An antibody Fv against a bacterial toxin-antitoxin system protein

The surface this antibody covers on its target, a bacterial toxin-antitoxin system protein, is part strand and part loop. The strands present aliphatic side chains alongside arginine and lysine. The loops are more polar, and one of them places a lysine directly beside an aspartate. All structures and binding outcomes described here come from computation, and none has been measured.

Target sequence: MQKDFDKWNNLKKIIHNNEKNIFFHEREIWVCSIGLNVGYEQDGKNDEFIRPVIILSKFNNNIFCGVPLTSKEKNFPFYFSFKFKDGISTAIVSQLKTFDKRRLVRKLGMIAEPDFIKLKNRIKEIVNL

Starting Fv: VH: EVQLVESGGGLIQPGGSLRLSCVVSGFIIRNYDTSWIRQAPGKGLEWVSVITLMGQIFYADSVKGRFTISRDSSQNTLYLQMNSLRAEDTAVYYCARDNQGLDAWGQGTLVTVSS VL: DIQMTQSPSPLSASVGDRVTITCQASQDIRDELNWYQQKPGKAPKLLIHDASNLQAGVPSRFSGSGSGTDFTFTISSLQPEDIATYYCQQDFTNRKTFGGGTKVEIK

Predicted complex (target, then binder):
């Protein structure tokens, strides 16, 4: 599996040094600079290494737990499909991760509250809580 | 500088086909939702189609089955293939980038469908 | 599809007047409504996103409010350069439906 980690590392330094004055909330869906990660851990796409992410939990004004999305619907326990803007999006629940707000690029919208509750319940199930 | 430039419009007979192009610069097309919007002469704005950053495609009911939106990330270009054109498709066609609203637009390309 | 109904259409006002345009959605769209200005022969320009958020560089005389189904766009003191057609547009779905437009003219 070939990954251009050096290109990501250059962008990572820029993101780290770019203070942001933004506000984010649970249930929001944002384009997020996820970067490149080890092995089968979730990567971002394109030269900006981005992917949509649901804000699952806001820990403080800087740090959140996010769940990356895919446009491909998969029938596995670690995938949660939901309606977003009259299309189907799928959360890759097993890839939930803590992120700094500097990774947030722009807001796309919100997951509906009933689906957000179902998502949280799915997470409880797969992590045995 | 963000720019979008439409081309490919012209005069065509009913039943004909045209392919519109929208070349973008100042942003990577695959990182944004991009839409086609049209405006018939003297009329309001009508949303036509979108391709989302995740690759999902939606059409207005008035064009579904006749128009096909696509993009080419290597060319940074959005396309609209228009088939089975009708007189009511006569309009200026804009492409636009979605960044918390349609924040960047091209200048439009005119499509005239007439016998 | 979500229908967007604008009123009034058209509107005549004097320089310095407060201008109010309303937009009604056929269903609850939360605050996911945008406002655009289009001058004759030009492409539309985004003024306000998500009901009330002013775009950078847009004069403070422009404002928006509302949520759910009822939205208001206001020009606090009409200027000659504000002669244009104004459109609302829902962004709650990917089918980004526009209102019919409100042409603002000087008396």
């Amino acid at each position: 599996m070939q990954k251009d980690f050096d290109k990501w590392n250059n962008l990572k330094k820029i993101i780290h040094n770019n203070e942001k004055n933004i506000f984010f909330h649970e249930r929001e869906i944002w384009v997020c600079s996820i970067g490149l990660n080890v092995g089968y851990e979730q990567d971002g796409k394109n030269d900006e290494f981005i992917r949509p992410v649901i804000i699952l939990s806001k820990f403080n004004n800087n740090i959140f737990c996010g769940v990356p999305l895919t446009s491909k619907e998969k029938n596995f326990p670690f995938y949660f499909s939901f309606k977003f803007k009259d299309g189907i999006s799928t959360a890759i629940v097993s890839q939930l991760k803590t992120f700094d707000k500097r990774r947030l690029v722009r807001k796309l919208g919100m997951i509906a509250e009933p689906d957000f509750i179902k998502l949280k319940n799915r997470i409880k199930e797969i992590v045995n809580l | 500088e963000v720019q979008l430039v439409e081309s490919g419009g012209g005069l065509i007979q009913p039943g004909g086909s045209l392919r519109l192009s929208c070349v973008v610069s100042g942003f990577i097309i695959r990182n944004y939702d991009t839409s086609w919007i049209r405006q018939a002469p003297g009329k309001g704005l009508e949303w036509v189609s979108v391709i989302t950053l995740m690759g999902q495609i939606f059409y207005a009911d008035s064009v579904k089955g006749r128009f096909t939106i696509s993009r080419d990330s290597s060319q940074n270009t959005l396309y609209l293939q228009m088939n089975s054109l009708r007189a009511e498709d006569t309009a200026v066609y804009y492409c636009a980038r979605d960044n918390q609203g349609l924040d960047a637009w091209g200048q439009g390309t005119l499509v005239t469908v007439s016998s | 599809d979500i229908q967007m109904t604008q009123s009034p259409s058209p509107l005549s006002a004097s320089v310095g007047d407060r201008v109010t345009i309303t937009c009604q959605a056929s269903q609850d769209i939360r605050d996911e409504l945008n406002w655009y200005q289009q001058k004759p022969g030009k492409a539309p320009k985004l003024l306000i996103h998500d009901a009330s958020n002013l775009q950078a560089g847009v004069p403070s005389r422009f404002s928006g409010s509302g949520s759910g189904t009822d939205f208001t766009f206001t020009i606090s003191s009409l200027q000659p350069e504000d002669i244009a057609t104004y459109y609302c547009q829902q962004d709650f779905t990917n089918r980004k439906t526009f209102g019919g437009g409100t042409k603002v003219e000087i008396k």

Antibody residues are marked HC or LC for heavy or light chain, and residues with no such mark belong to the target. Numbering runs sequentially along each chain.

In the starting model, HC N31 in CDR-H1 hydrogen-bonds to N46 and E48, rests against I50 and reaches R106 through its backbone, while HC Y32 lies against that same arginine. CDR-H2 stretches from L108, past P52 and S71, to I88. The light chain gathers around K85 and D86. Each mutant is compared with the baseline, meaning the best design up to that point, which is initially the starting Fv.

HC N99W is predicted to weaken binding severely. The asparagine, in CDR-H3, only grazes R106. A tryptophan could in principle stack against an arginine, but the mutant cannot be placed on the target with confidence, so there are no new contacts to read. The indole may simply be too large for this part of the loop. The asparagine stays.

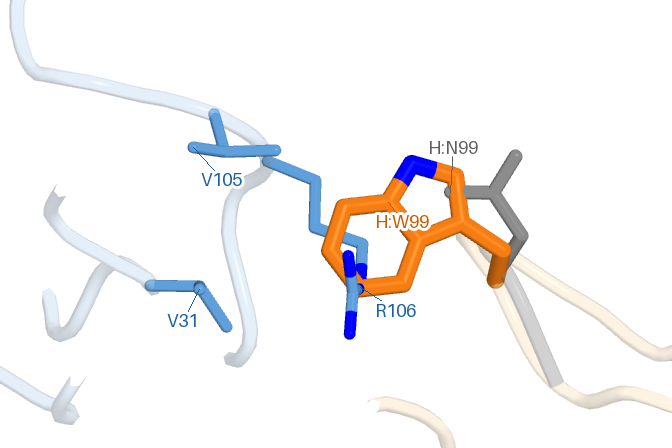
HC N99W laid onto the baseline pose near V31, V105 and R106, with the old side chain in gray, the new one in orange and target residues in blue. Each close-up shows one of several predicted models, with close polar atoms joined by dashes; some don't hold up in repeat predictions, and the text doesn't count them.

With HC M54F, affinity is expected to fall sharply. This CDR-H2 methionine lies against P52, T70 and S71, and its backbone hydrogen-bonds to S71. The phenylalanine version has no reliable binding mode. Both residues are hydrophobic, so shape is the likelier issue: a methionine can bend to follow an uneven surface, whereas a flat, rigid ring cannot.

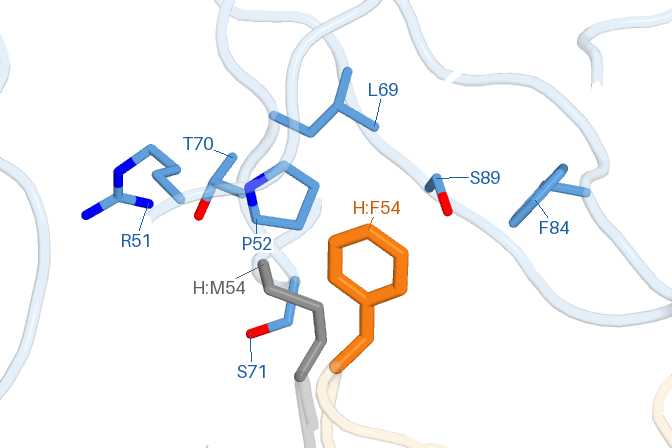
HC M54F, shown with target residues including P52, L69, T70 and S71.

The double mutant HC T34V/LC D91L is predicted to bind more tightly and becomes the baseline. HC 34, in CDR-H1, has no consistent target contact as either threonine or valine. LC D91, in CDR-L3, holds K85 by a salt bridge and a backbone hydrogen bond, and the leucine keeps only the latter. Elsewhere HC I28 settles against E48, and LC K96 no longer sits close to the like-charged K85, though HC F58 loses touch with G87 and LC N94 drops a hydrogen bond to the K85 backbone.

Giving up a salt bridge may cost little here because LC E32 also pairs with K85, and a carboxylate is expensive to strip of water. Since the two replacements come together, however, neither can be given the credit.

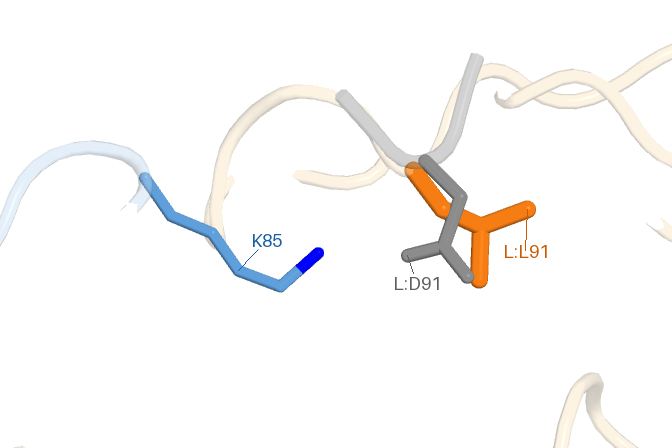
LC D91L beside the target's K85.

LC T93H is expected to enhance affinity, and it too is carried forward. The threonine in CDR-L3 touches only D86, while the histidine lies against both K85 and D86. The backbone of LC R95 also gains a hydrogen bond to D86. The imidazole seems a good match for this oppositely charged pair, being broad enough to cover both and polar without needing to carry a charge.

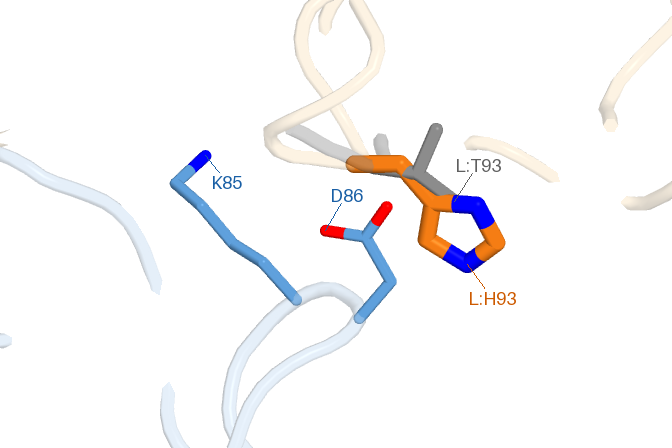
LC T93H with K85 and D86 of the target.

At the same position, LC H93R is computed to be strongly unfavorable. The arginine touches D86 and forms a salt bridge with it, but gives up the histidine's contact with K85. LC N94 trades its side-chain hydrogen bond to D86 for one to the K85 backbone, and LC R95 loses both its packing and its backbone bond to D86. A long cationic side chain probably suits only half of this site, drawn to the aspartate and repelled by the lysine next door. The baseline keeps its histidine.

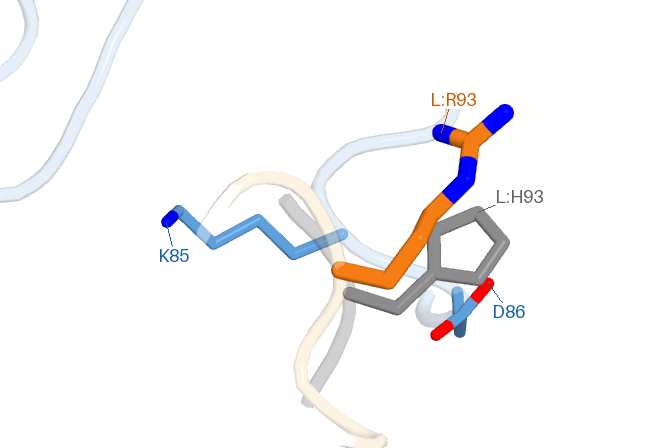
LC H93R next to the target loop residues K85 and D86.

HC N99T is predicted to bind far more weakly. The asparagine's light touch on R106 gives way to a complex that cannot be modelled with any certainty. Threonine is about the size of asparagine, so bulk alone cannot account for both this result and the tryptophan one. The asparagine may help set the conformation of CDR-H3, a role that target contacts would not reveal.

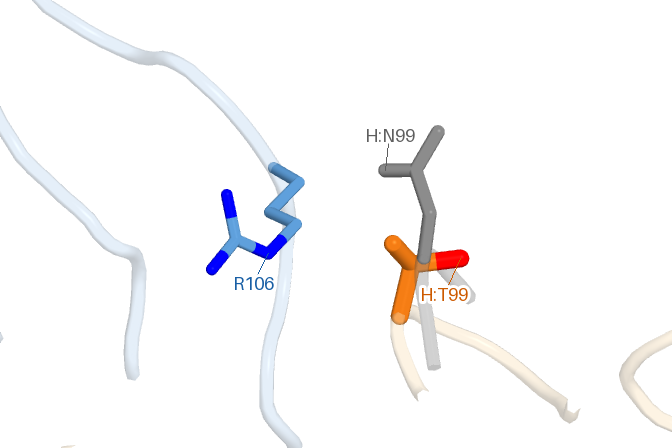
HC N99T near the target's R106.

A large loss of affinity is expected for HC F58I. In the baseline this CDR-H2 phenylalanine leans on D86, and with isoleucine no dependable pose emerges. The replacement remains hydrophobic but is shorter and branched, so the reach and flat face of the ring are presumably what suit this edge of the target loop.

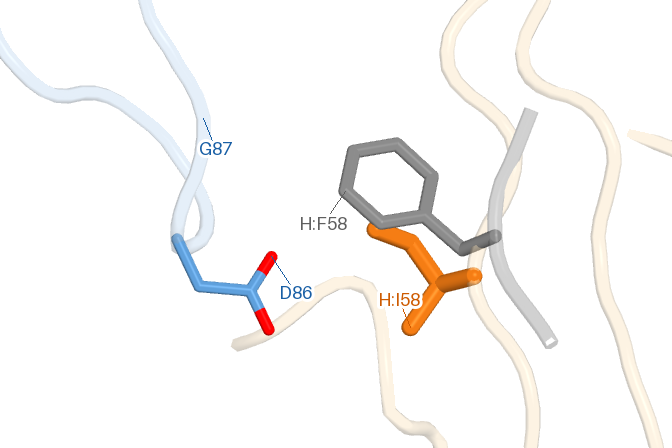
HC F58I with target residues D86 and G87.

HC R30S is predicted to strengthen binding, making it the new baseline. Arginine and serine alike only brush N46 from this CDR-H1 position. The visible difference is at nearby HC I28, which now lies against N46 as well as E48. Removing a long, charged side chain that does little at the interface may let CDR-H1 sit closer to the target loop, although the contacts offer only modest evidence for that.

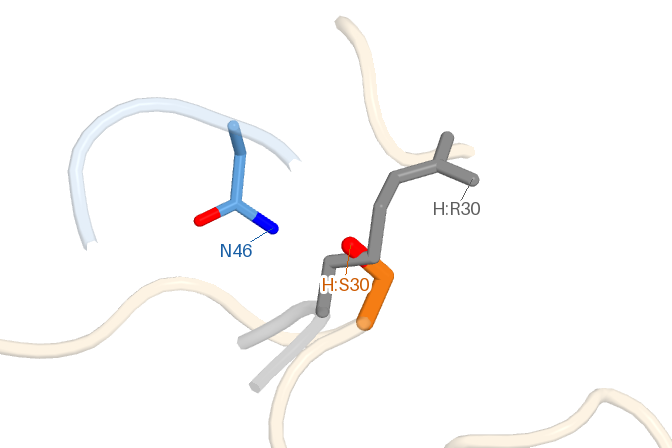
HC R30S beside N46 of the target.

The pair LC F92P/H93Y is computed to be highly unfavorable. Beforehand, LC F92 just reaches K85 and LC H93 covers K85 and D86; afterward, the Fv has no well-defined position on the target. Proline restricts the backbone of a loop that uses main-chain hydrogen bonds to hold the target, and tyrosine needs more room than histidine. Either or both could be responsible.

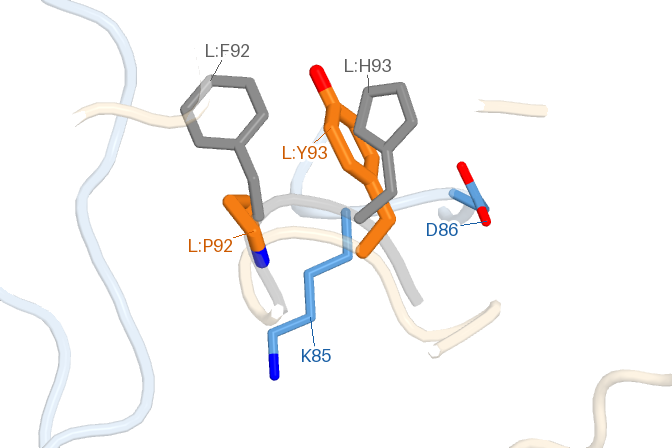
LC F92P/H93Y, shown with the target's K85 and D86.

LC R95K is predicted to leave binding essentially unchanged, so the baseline keeps the arginine. That CDR-L3 residue lies against D86 and hydrogen-bonds to it through the backbone, whereas the lysine makes no lasting contact. HC F58 also comes away from D86, and LC N94 shifts its hydrogen bonds from D86 to the K85 backbone. The loop apparently has more than one workable way to hold this segment, and the retained positive charge may still complement D86 from a distance.

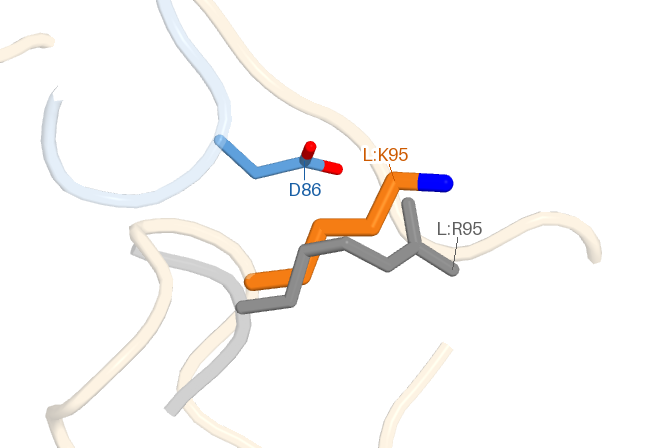
LC R95K near the target's D86.

HC Q100D is expected to reduce affinity drastically. The baseline glutamine, in CDR-H3, rests against R106. An aspartate might look like a natural partner for an arginine, yet the mutant yields no trustworthy pose. The shorter side chain may lose the packing without reaching a good salt-bridge geometry, leaving a charge poorly satisfied.

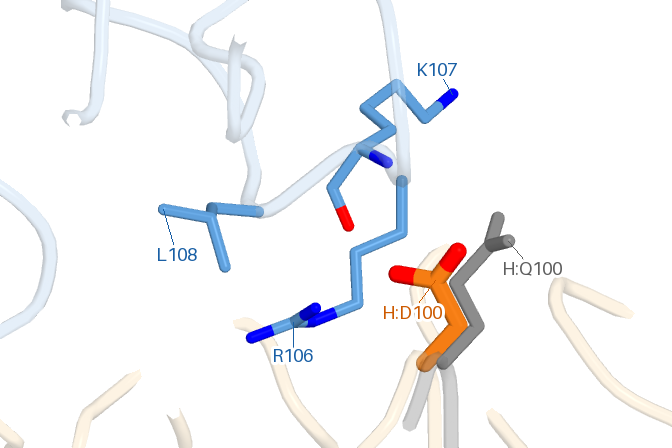
HC Q100D laid onto the baseline pose, with target residues R106, K107 and L108.

For HC L53V, the prediction is much weaker binding. The CDR-H2 leucine sits against L108, while the valine touches V31 instead. HC M54 picks up S89, but HC Q100 loses R106. The contact is still hydrophobic, so this looks like a matter of length: the shorter side chain seems to let the heavy chain shift away from the strand carrying R106 and L108.

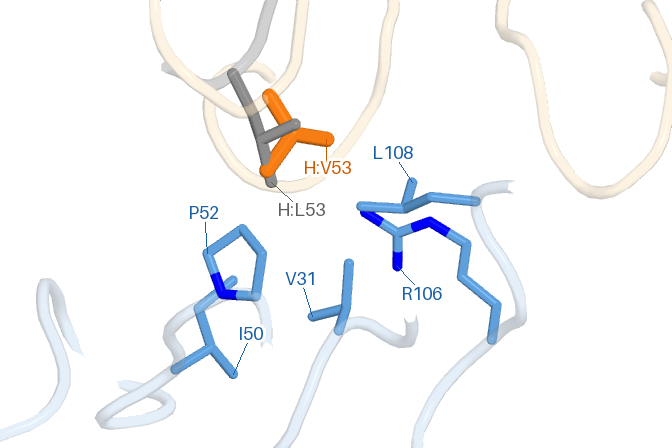
HC L53V among the target's V31, I50, P52, R106 and L108.

LC R95Y is predicted to weaken binding greatly. The tyrosine still lies against D86 but lacks the arginine's backbone hydrogen bond. LC H93 leaves K85 and hydrogen-bonds to D86, LC N94 exchanges its backbone bond to D86 for bonds to the K85 backbone, and LC R30 moves away from the like-charged R27. The lysine mutant shows a similar shift at LC N94 with no predicted penalty, so the likelier causes are the lost positive charge and a stiff ring that disturbs the histidine.

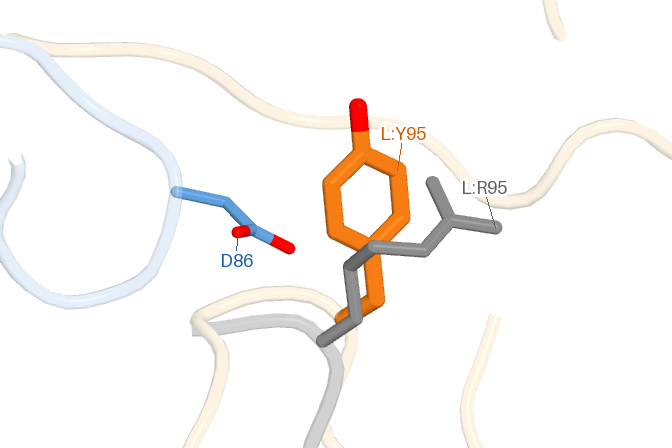
LC R95Y with D86 of the target.

LC F92A is expected to reduce affinity, though less severely. Phenylalanine and alanine both make only marginal contact with K85. The changes appear in CDR-L1, where LC E32 loses its salt bridge to K85 and LC R30 withdraws from M110 and R27. Relief from the repulsion with R27 evidently does not compensate. The ring probably works indirectly, supporting CDR-L1 in a position to reach the target.

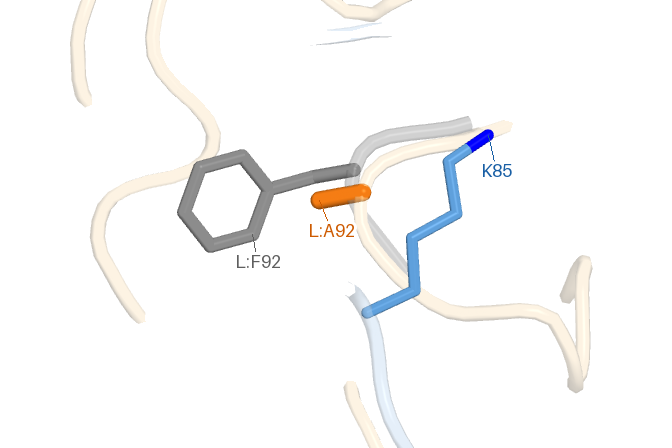
LC F92A beside the target's K85.

LC H93G is computed to be very unfavorable. The histidine's cover over K85 and D86 is removed, and the Fv can no longer be positioned reliably. Glycine offers no side chain to pack and makes the backbone more flexible, which would plausibly loosen the neighboring CDR-L3 contacts too.

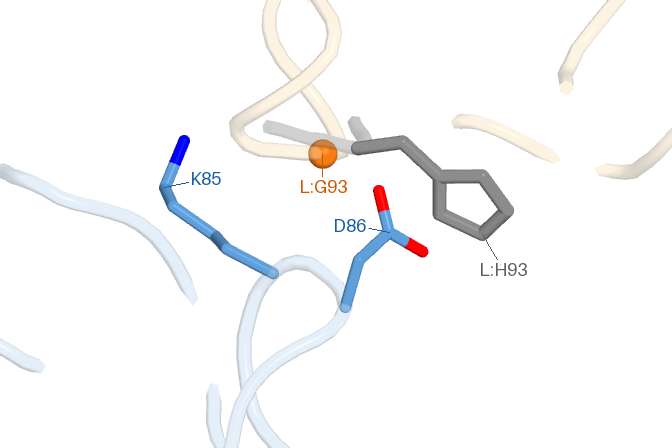
LC H93G with target residues K85 and D86.

The best design overall carries HC R30S/T34V and LC D91L/T93H. It is predicted to bind much more tightly than the starting Fv, and its interface is modelled with confidence.

Final Fv: VH: EVQLVESGGGLIQPGGSLRLSCVVSGFIISNYDVSWIRQAPGKGLEWVSVITLMGQIFYADSVKGRFTISRDSSQNTLYLQMNSLRAEDTAVYYCARDNQGLDAWGQGTLVTVSS VL: DIQMTQSPSPLSASVGDRVTITCQASQDIRDELNWYQQKPGKAPKLLIHDASNLQAGVPSRFSGSGSGTDFTFTISSLQPEDIATYYCQQLFHNRKTFGGGTKVEIK

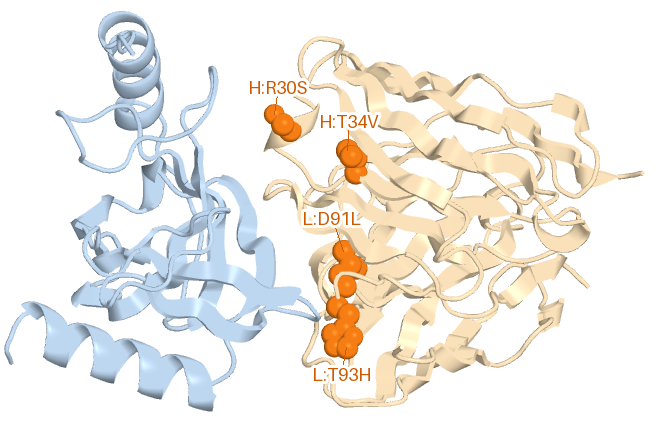
The final complex, with the target in pale blue, the binder in pale orange and the side chains that differ from the start as orange spheres.

On the light-chain side, the predictions favor a close hold on K85 and D86: histidine at LC 93 spanning both, LC E32 paired with the lysine, and hydrogen bonds from LC 91, 94 and 95. LC 95 accepts arginine or lysine, and LC 92 prefers its phenylalanine. Leucine works at LC 91, at least together with valine at HC 34.

On the heavy-chain side, they favor leucine at HC 53 against L108, flexible methionine at HC 54 over P52 and L69 to S71, and an aromatic ring at HC 58 by D86 and G87. Neutral amides suit HC 99 and 100 near R106, and a small serine suits HC 30. HC N31, Y32 and Q56 supply further contacts but are never varied.

The changes to avoid, by these predictions, are shortening the hydrophobic side chains of CDR-H2, putting rings at HC 54, HC 99 or LC 95, threonine at HC 99, and glycine at LC 93. Adding a charge merely because the target has the opposite one nearby is also disfavored, at both LC 93 and HC 100, where fit seems to matter more than a possible salt bridge.